# Reshaping a helical minibinder for a SUKH-1 family protein

The starting design was a 66-residue minibinder that laid three helices against an SMI1/KNR4 family (SUKH-1) protein from Enhydrobacter aerosaccus. The target sequence shown may be just one domain of that protein.

Target: MLDRPEMWKEFDANPPADPAMISRVEDESGFKLPEDFVRFLLRMNGGRGMVGEAFLGLWRAEDLVQHNKAYSADEAAPGFFIFGSDGADEAFGFDMRSAAQPVVCLPFIGMDWESAIPIAPTFTEFLDVVSTSWPDVPARL

Starting binder: RLTYEEFVEKFKEKWAPIFDILVENGYYEPGEREEFLEYMFELLIDPDGEEVILAIIALAADLYAR

The binder's first helix ran from the target's Met50 and Phe55 to the loop spanning Asp86 to Asp89, where binder Lys14 formed a salt bridge with Asp86. The second helix set Leu44 against target Phe55. The third presented mostly nonpolar side chains to target His67, Tyr71, Phe108 and Ile109.

All structures and binding effects described here were predicted by computation, and none was measured in a laboratory. Each design was built on the best one so far, the incumbent, and compared with it.

## 1. E50D + A58L + Y64H

These replacements in the third helix were together predicted to be neutral. Binder Leu58 reached target Ala70 as well as the Tyr71 that alanine had touched. His64 kept the tyrosine's contact with target Ile109 but lost Gly110, and position 50 stayed peripheral. Small gains and losses may have cancelled, and the starting design remained the incumbent.

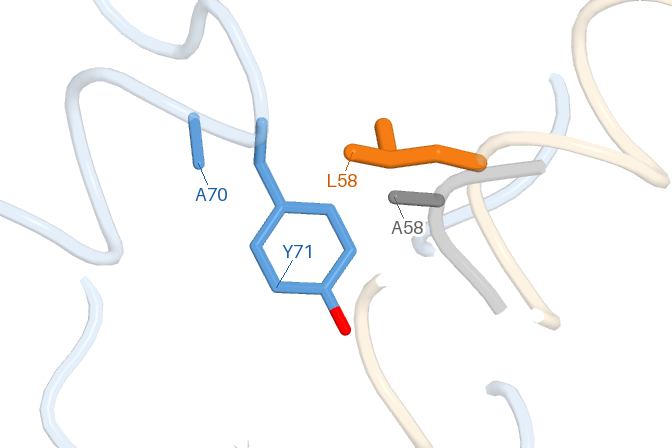
The A58L replacement beside target Ala70 and Tyr71, with the old side chain in gray, the new one in orange and target residues in blue. Throughout, dashed lines are the polar contacts of just the one model drawn; the description keeps to bonds found in a majority of the models.

## 2. L54I

The calculation favored L54I. In the third helix, leucine had rested against target His67 and Tyr71, with a backbone hydrogen bond to the latter. Isoleucine gave up that bond but kept both neighbors and also reached target Trp59. Branching closer to the backbone may have suited this aromatic patch better. Ile54 was carried forward.

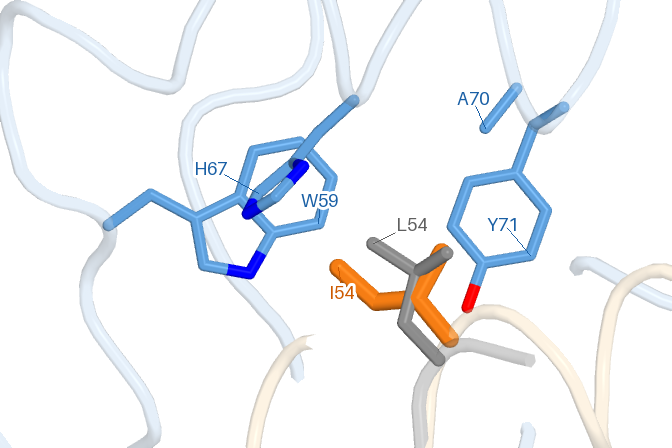
L54I with target Trp59, His67, Ala70 and Tyr71.

## 3. K14I + P47E + Y64L

This combination was predicted to be strongly deleterious. Binder Ile14 lay against target Ala88 and Asp89 but could not reproduce the lysine's salt bridge to Asp86. Leu64 only grazed target Ile109, where tyrosine had covered both Ile109 and Gly110, and loop position 47 remained marginal. Either the lost charge pair or the lost ring could have been costly, and none of the replacements was kept.

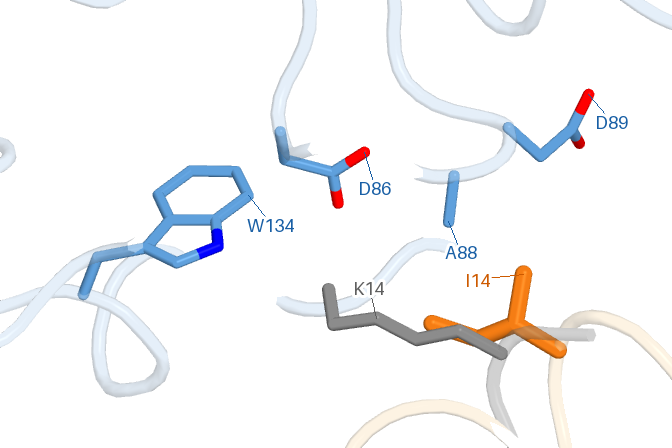
K14I with target Asp86, Ala88, Asp89 and Trp134.

## 4. L44A

Shortening Leu44 to alanine was disfavored by the calculation. The leucine had extended from the second helix to target Phe55 and Gly87, and alanine reached neither. The binder's backbone at positions 43, 44 and 46 instead formed hydrogen bonds with target Arg48. These apparently did not repay the lost nonpolar contact, so the incumbent stood.

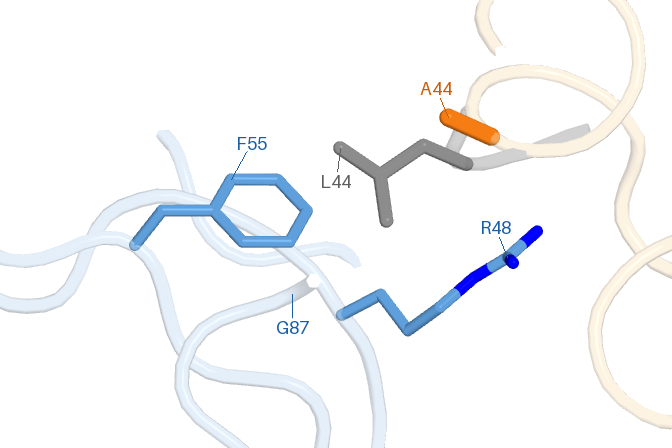
L44A with target Arg48, Phe55 and Gly87.

## 5. K14R

Arginine in place of Lys14 made no appreciable difference to the prediction. It preserved the salt bridge with target Asp86 and the contact with Ala88, and added a bridge to Asp89, while binder Phe11 slipped away from target Gly87. Either long, positive side chain seemed to satisfy this acidic loop, with no net reward for the extra pairing. Lysine stayed.

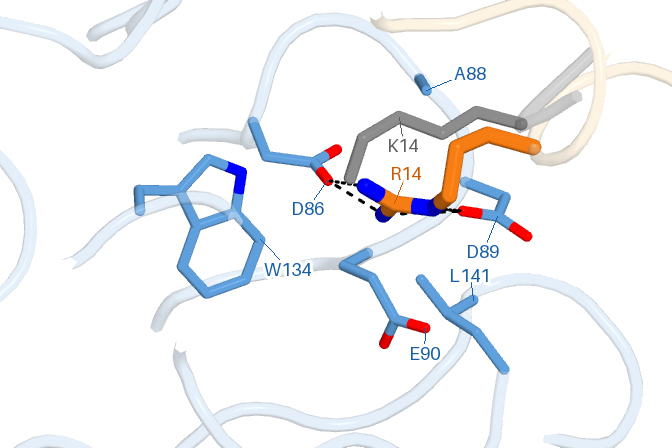
K14R with target Asp86, Ala88, Asp89, Glu90, Trp134 and Leu141.

## 6. K14V

K14V was heavily disfavored by the calculation. Valine still touched target Ala88, but the salt bridge to Asp86 was gone, and nearby binder Phe11 lost its hold on target Gly87 and Ala88. Because this replacement came alone, it showed that position 14 by itself could account for a large predicted loss, probably by leaving the acidic loop without a positive partner. It was discarded.

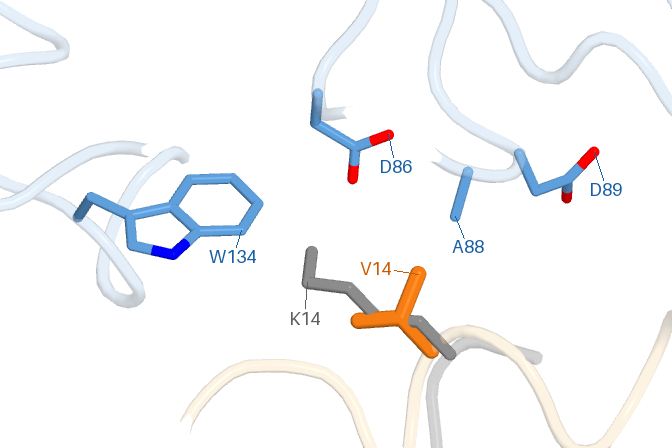
K14V with target Asp86, Ala88, Asp89 and Trp134.

## 7. L44A + I45L + P47E

Together, these replacements were predicted to be beneficial. Binder Ala44 lost target Gly87 but this time stayed against Phe55. Leu45 brushed target Arg48 and Phe55, where isoleucine had made no lasting contact, and Glu47 was as marginal as the proline before it. Farther away, binder Phe7 settled onto target Met50 and Phe55, and binder Glu51 no longer sat near the like-charged target Asp63.

Since L44A alone had been disfavored, its companions presumably changed how this end of the second helix sat, although neither could be credited individually. All three entered the incumbent.

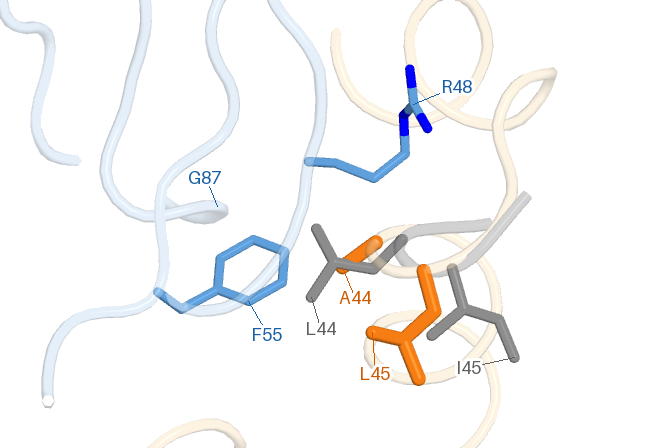
L44A and I45L with target Arg48, Phe55 and Gly87.

## 8. K14Y

Tyrosine at position 14 was predicted to be severely deleterious. The lysine had lain along target Asp86 and Ala88 and paired with the Asp86 charge. With tyrosine, the complex could not be modelled reliably enough to describe new contacts. The result was consistent with a need for positive charge here, though the ring's bulk may also have mattered. Lys14 was retained.

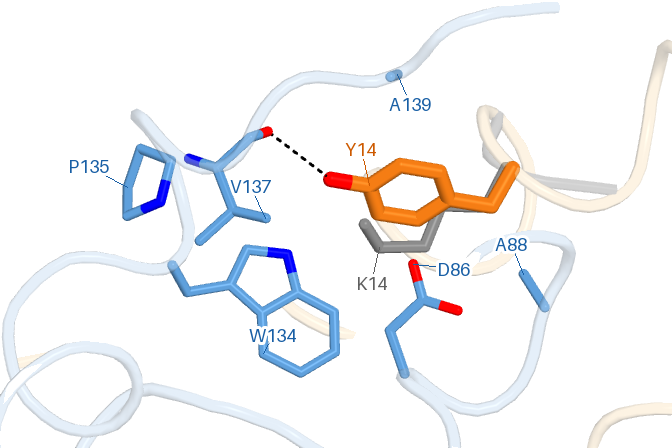
K14Y with target Asp86, Ala88, Trp134, Pro135, Val137 and Ala139.

## 9. D46P

The calculation disfavored D46P, in the loop after the second helix. Both aspartate and proline only skimmed target Arg48, and binder Glu47 even gained a salt bridge to that arginine. The contacts did not explain the loss, though proline may have constrained the loop awkwardly. The incumbent was unchanged.

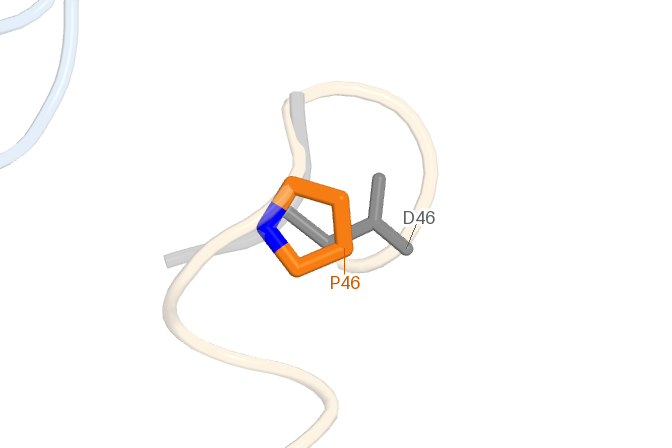
D46P, with no target residue close enough to be drawn.

## 10. F11Y + D46T + E50I

A large deleterious effect was predicted for this set. Binder Phe11 had rested on target Gly87, whereas Tyr11 hydrogen-bonded to the backbone of Asp86 and leaned on Asp86, Ala88 and Trp134. Binder Lys14 lost its close fit against Asp86 and Ala88, suggesting that the tyrosine intruded on its space.

Ile50 also gave up the glutamate's hydrogen bond and contact with target Trp59, while position 46 stayed peripheral. The damage could not be assigned to one replacement, and the set was dropped.

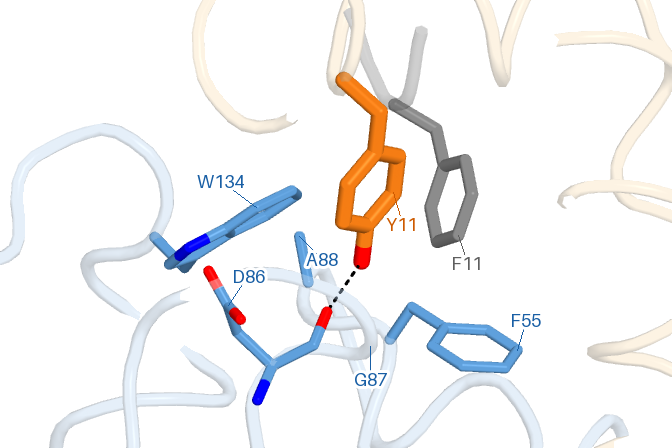
F11Y with target Phe55, Asp86, Gly87, Ala88 and Trp134.

## 11. I57T

I57T was strongly disfavored by the calculation. Ile57 had projected from the third helix into a nonpolar cluster of target Tyr71, Ala88 and Phe108. Threonine kept the aromatic neighbors but fell short of Ala88, and binder Glu51 came close to target Asp63 again. A smaller side chain bearing a hydroxyl probably filled this site poorly, so isoleucine stayed.

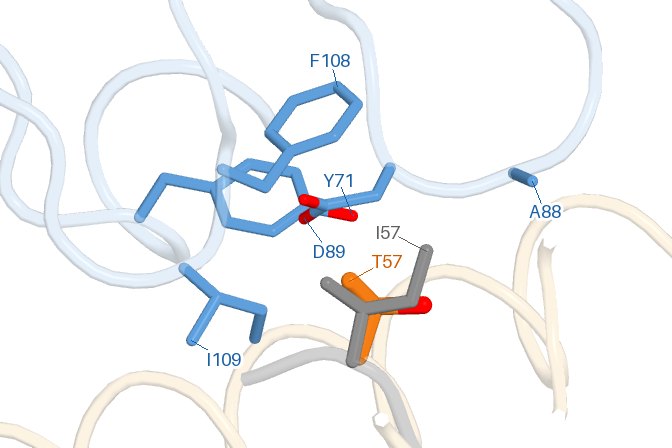
I57T with target Tyr71, Ala88, Asp89, Phe108 and Ile109.

## 12. F7K

Replacing Phe7 with lysine was predicted to be highly beneficial. Early in the first helix, the phenylalanine had contacted target Met50 and Phe55. Lysine kept Met50, lay alongside Glu53 and hydrogen-bonded to the backbone of Gly52. Binder Tyr4 and Phe41 also closed in on Met50, with Tyr4 reaching target Glu10, although a few contacts elsewhere loosened.

Lysine plausibly suited this boundary between nonpolar and acidic surface, offering a hydrocarbon stem to the methionine and a charged tip to the polar loop. This design became the incumbent.

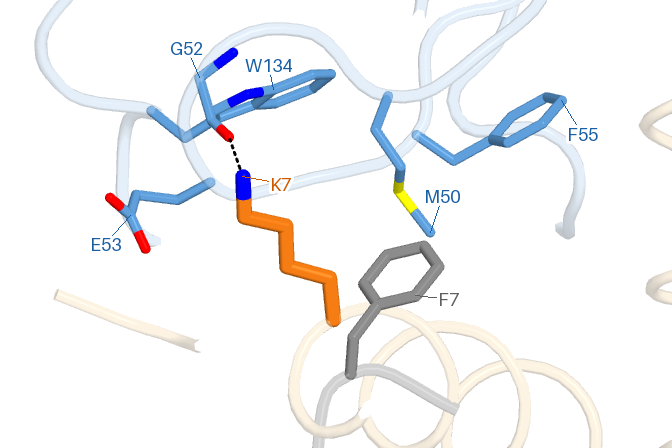
F7K with target Met50, Gly52, Glu53, Phe55 and Trp134.

## 13. D46H

For D46H, the predicted effect was neutral. Histidine, like aspartate, made only glancing contact with target Arg48. Binder Glu47 gained a salt bridge to Arg48 and a hydrogen bond to target Asn14, but these brought no net advantage, perhaps because exposed polar groups are already well served by water. Asp46 was kept.

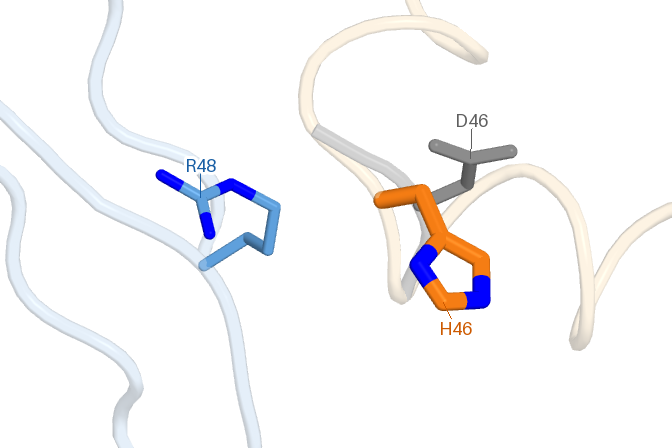
D46H with target Arg48.

## 14. F11I + D46A + E50L

The calculation came out firmly against this combination, predicting a large loss. Binder Ile11 kept target Phe55 but traded Gly87 for Met50. Leu50 touched target Trp59 and His67 without the glutamate's hydrogen bond to Trp59, and Ala46 remained at the fringe. Binder Lys7 gained a salt bridge to target Glu53 but lost its bond to Gly52, and binder Phe41 left Met50.

As in design 10, positions 11, 46 and 50 changed together, so their effects could not be separated. The incumbent held.

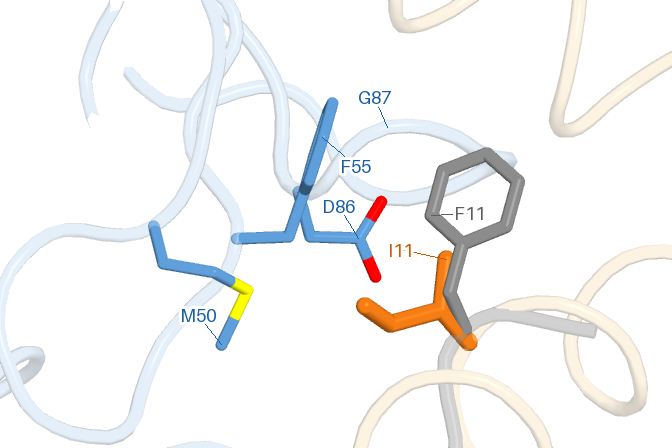
F11I with target Met50, Phe55, Asp86 and Gly87.

## 15. F41D

F41D was predicted to be sharply deleterious. Phe41 in the second helix had covered target Met50, while aspartate found no stable partner. The binder shifted on the target, and its Tyr4 and Lys7 also came away from Met50. Swapping a large ring for a short, charged group appeared to dismantle the cluster around that methionine. Phe41 stayed.

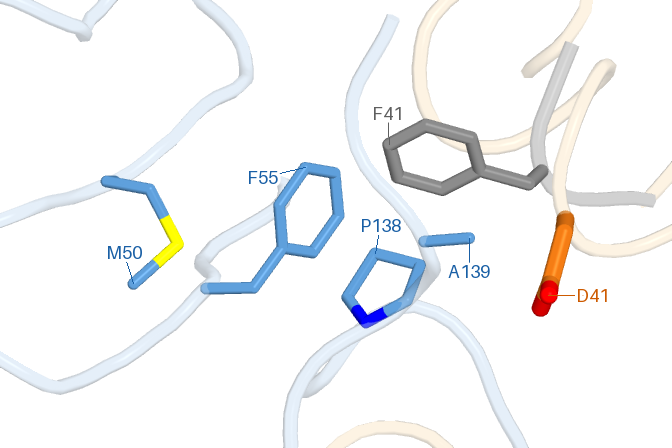
F41D with target Met50, Phe55, Pro138 and Ala139.

## 16. K7R

Arginine at position 7 was predicted to be neutral. It reproduced the lysine's contacts with target Met50 and Glu53 and the hydrogen bond to the Gly52 backbone, and added a salt bridge to target Glu10. The features they shared, a long stem and a positive hydrogen-bonding tip, seemed to matter more than the added bridge. The incumbent kept Lys7.

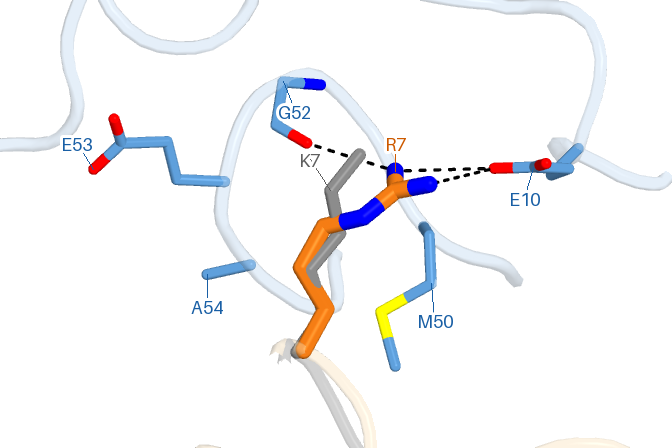
K7R with target Glu10, Met50, Gly52, Glu53 and Ala54.

## 17. R1K

The calculation neither favored nor disfavored R1K. In the incumbent, the terminal arginine only brushed target Met7 and Glu53, and lysine made no persistent contact. There was probably little to lose at this position, and the replacement was not adopted.

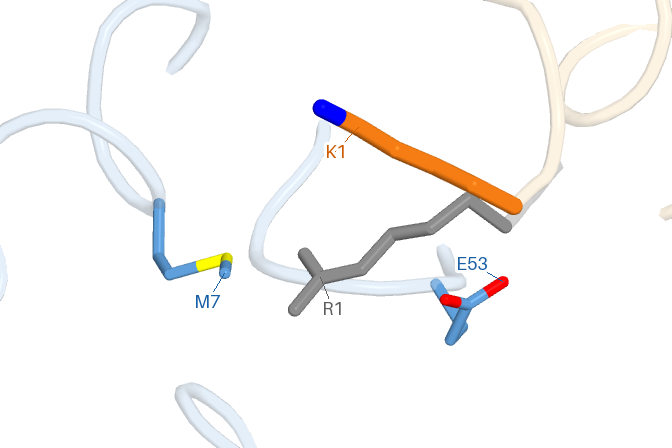
R1K with target Met7 and Glu53.

## The best design and what the target wants

Design 12 was the best overall, carrying F7K + L44A + I45L + P47E + L54I. It was strongly favored over the start by the calculation, and its interface was modelled with confidence.

Final binder: RLTYEEKVEKFKEKWAPIFDILVENGYYEPGEREEFLEYMFELALDEDGEEVIIAIIALAADLYAR

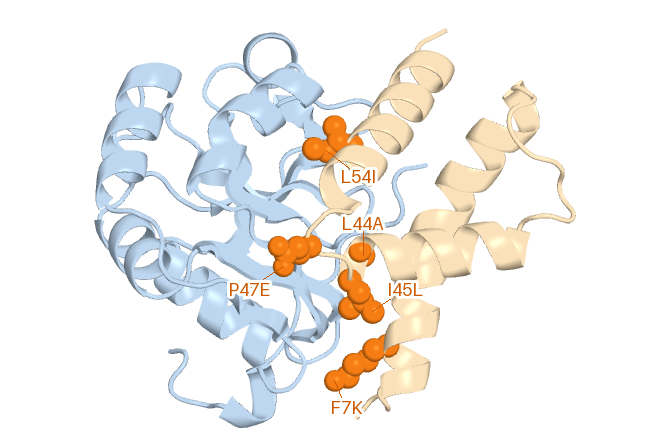
The final complex, with the target in pale blue, the binder in pale orange and side chains that differ from the start as orange spheres.

The predictions favored long, positive side chains at binder positions 7 and 14, the first lying across target Met50 toward Gly52 and Glu53, the second pairing with target Asp86. Lysine and arginine served about equally at both. They also favored substantial nonpolar side chains, with Phe41 against target Met50, Ile54 against His67 and Tyr71, and Ile57 among Tyr71, Ala88 and Phe108. Binder Ile18, Ala61 and Tyr64 covered target Ile109, though none was tested alone.

Binder Phe11, on target Phe55 and Gly87, and Glu50, hydrogen-bonded to target Trp59, looked worth keeping, but were only ever changed in combinations. Alanine at position 44 was favored only alongside Leu45 and Glu47. Extra salt bridges to target Glu10, Arg48 or Asp89 brought no predicted gain on their own. Above all, the predictions argued against uncharged residues at position 14, small polar or charged residues at 41 and 57, and, less strongly, proline at 46.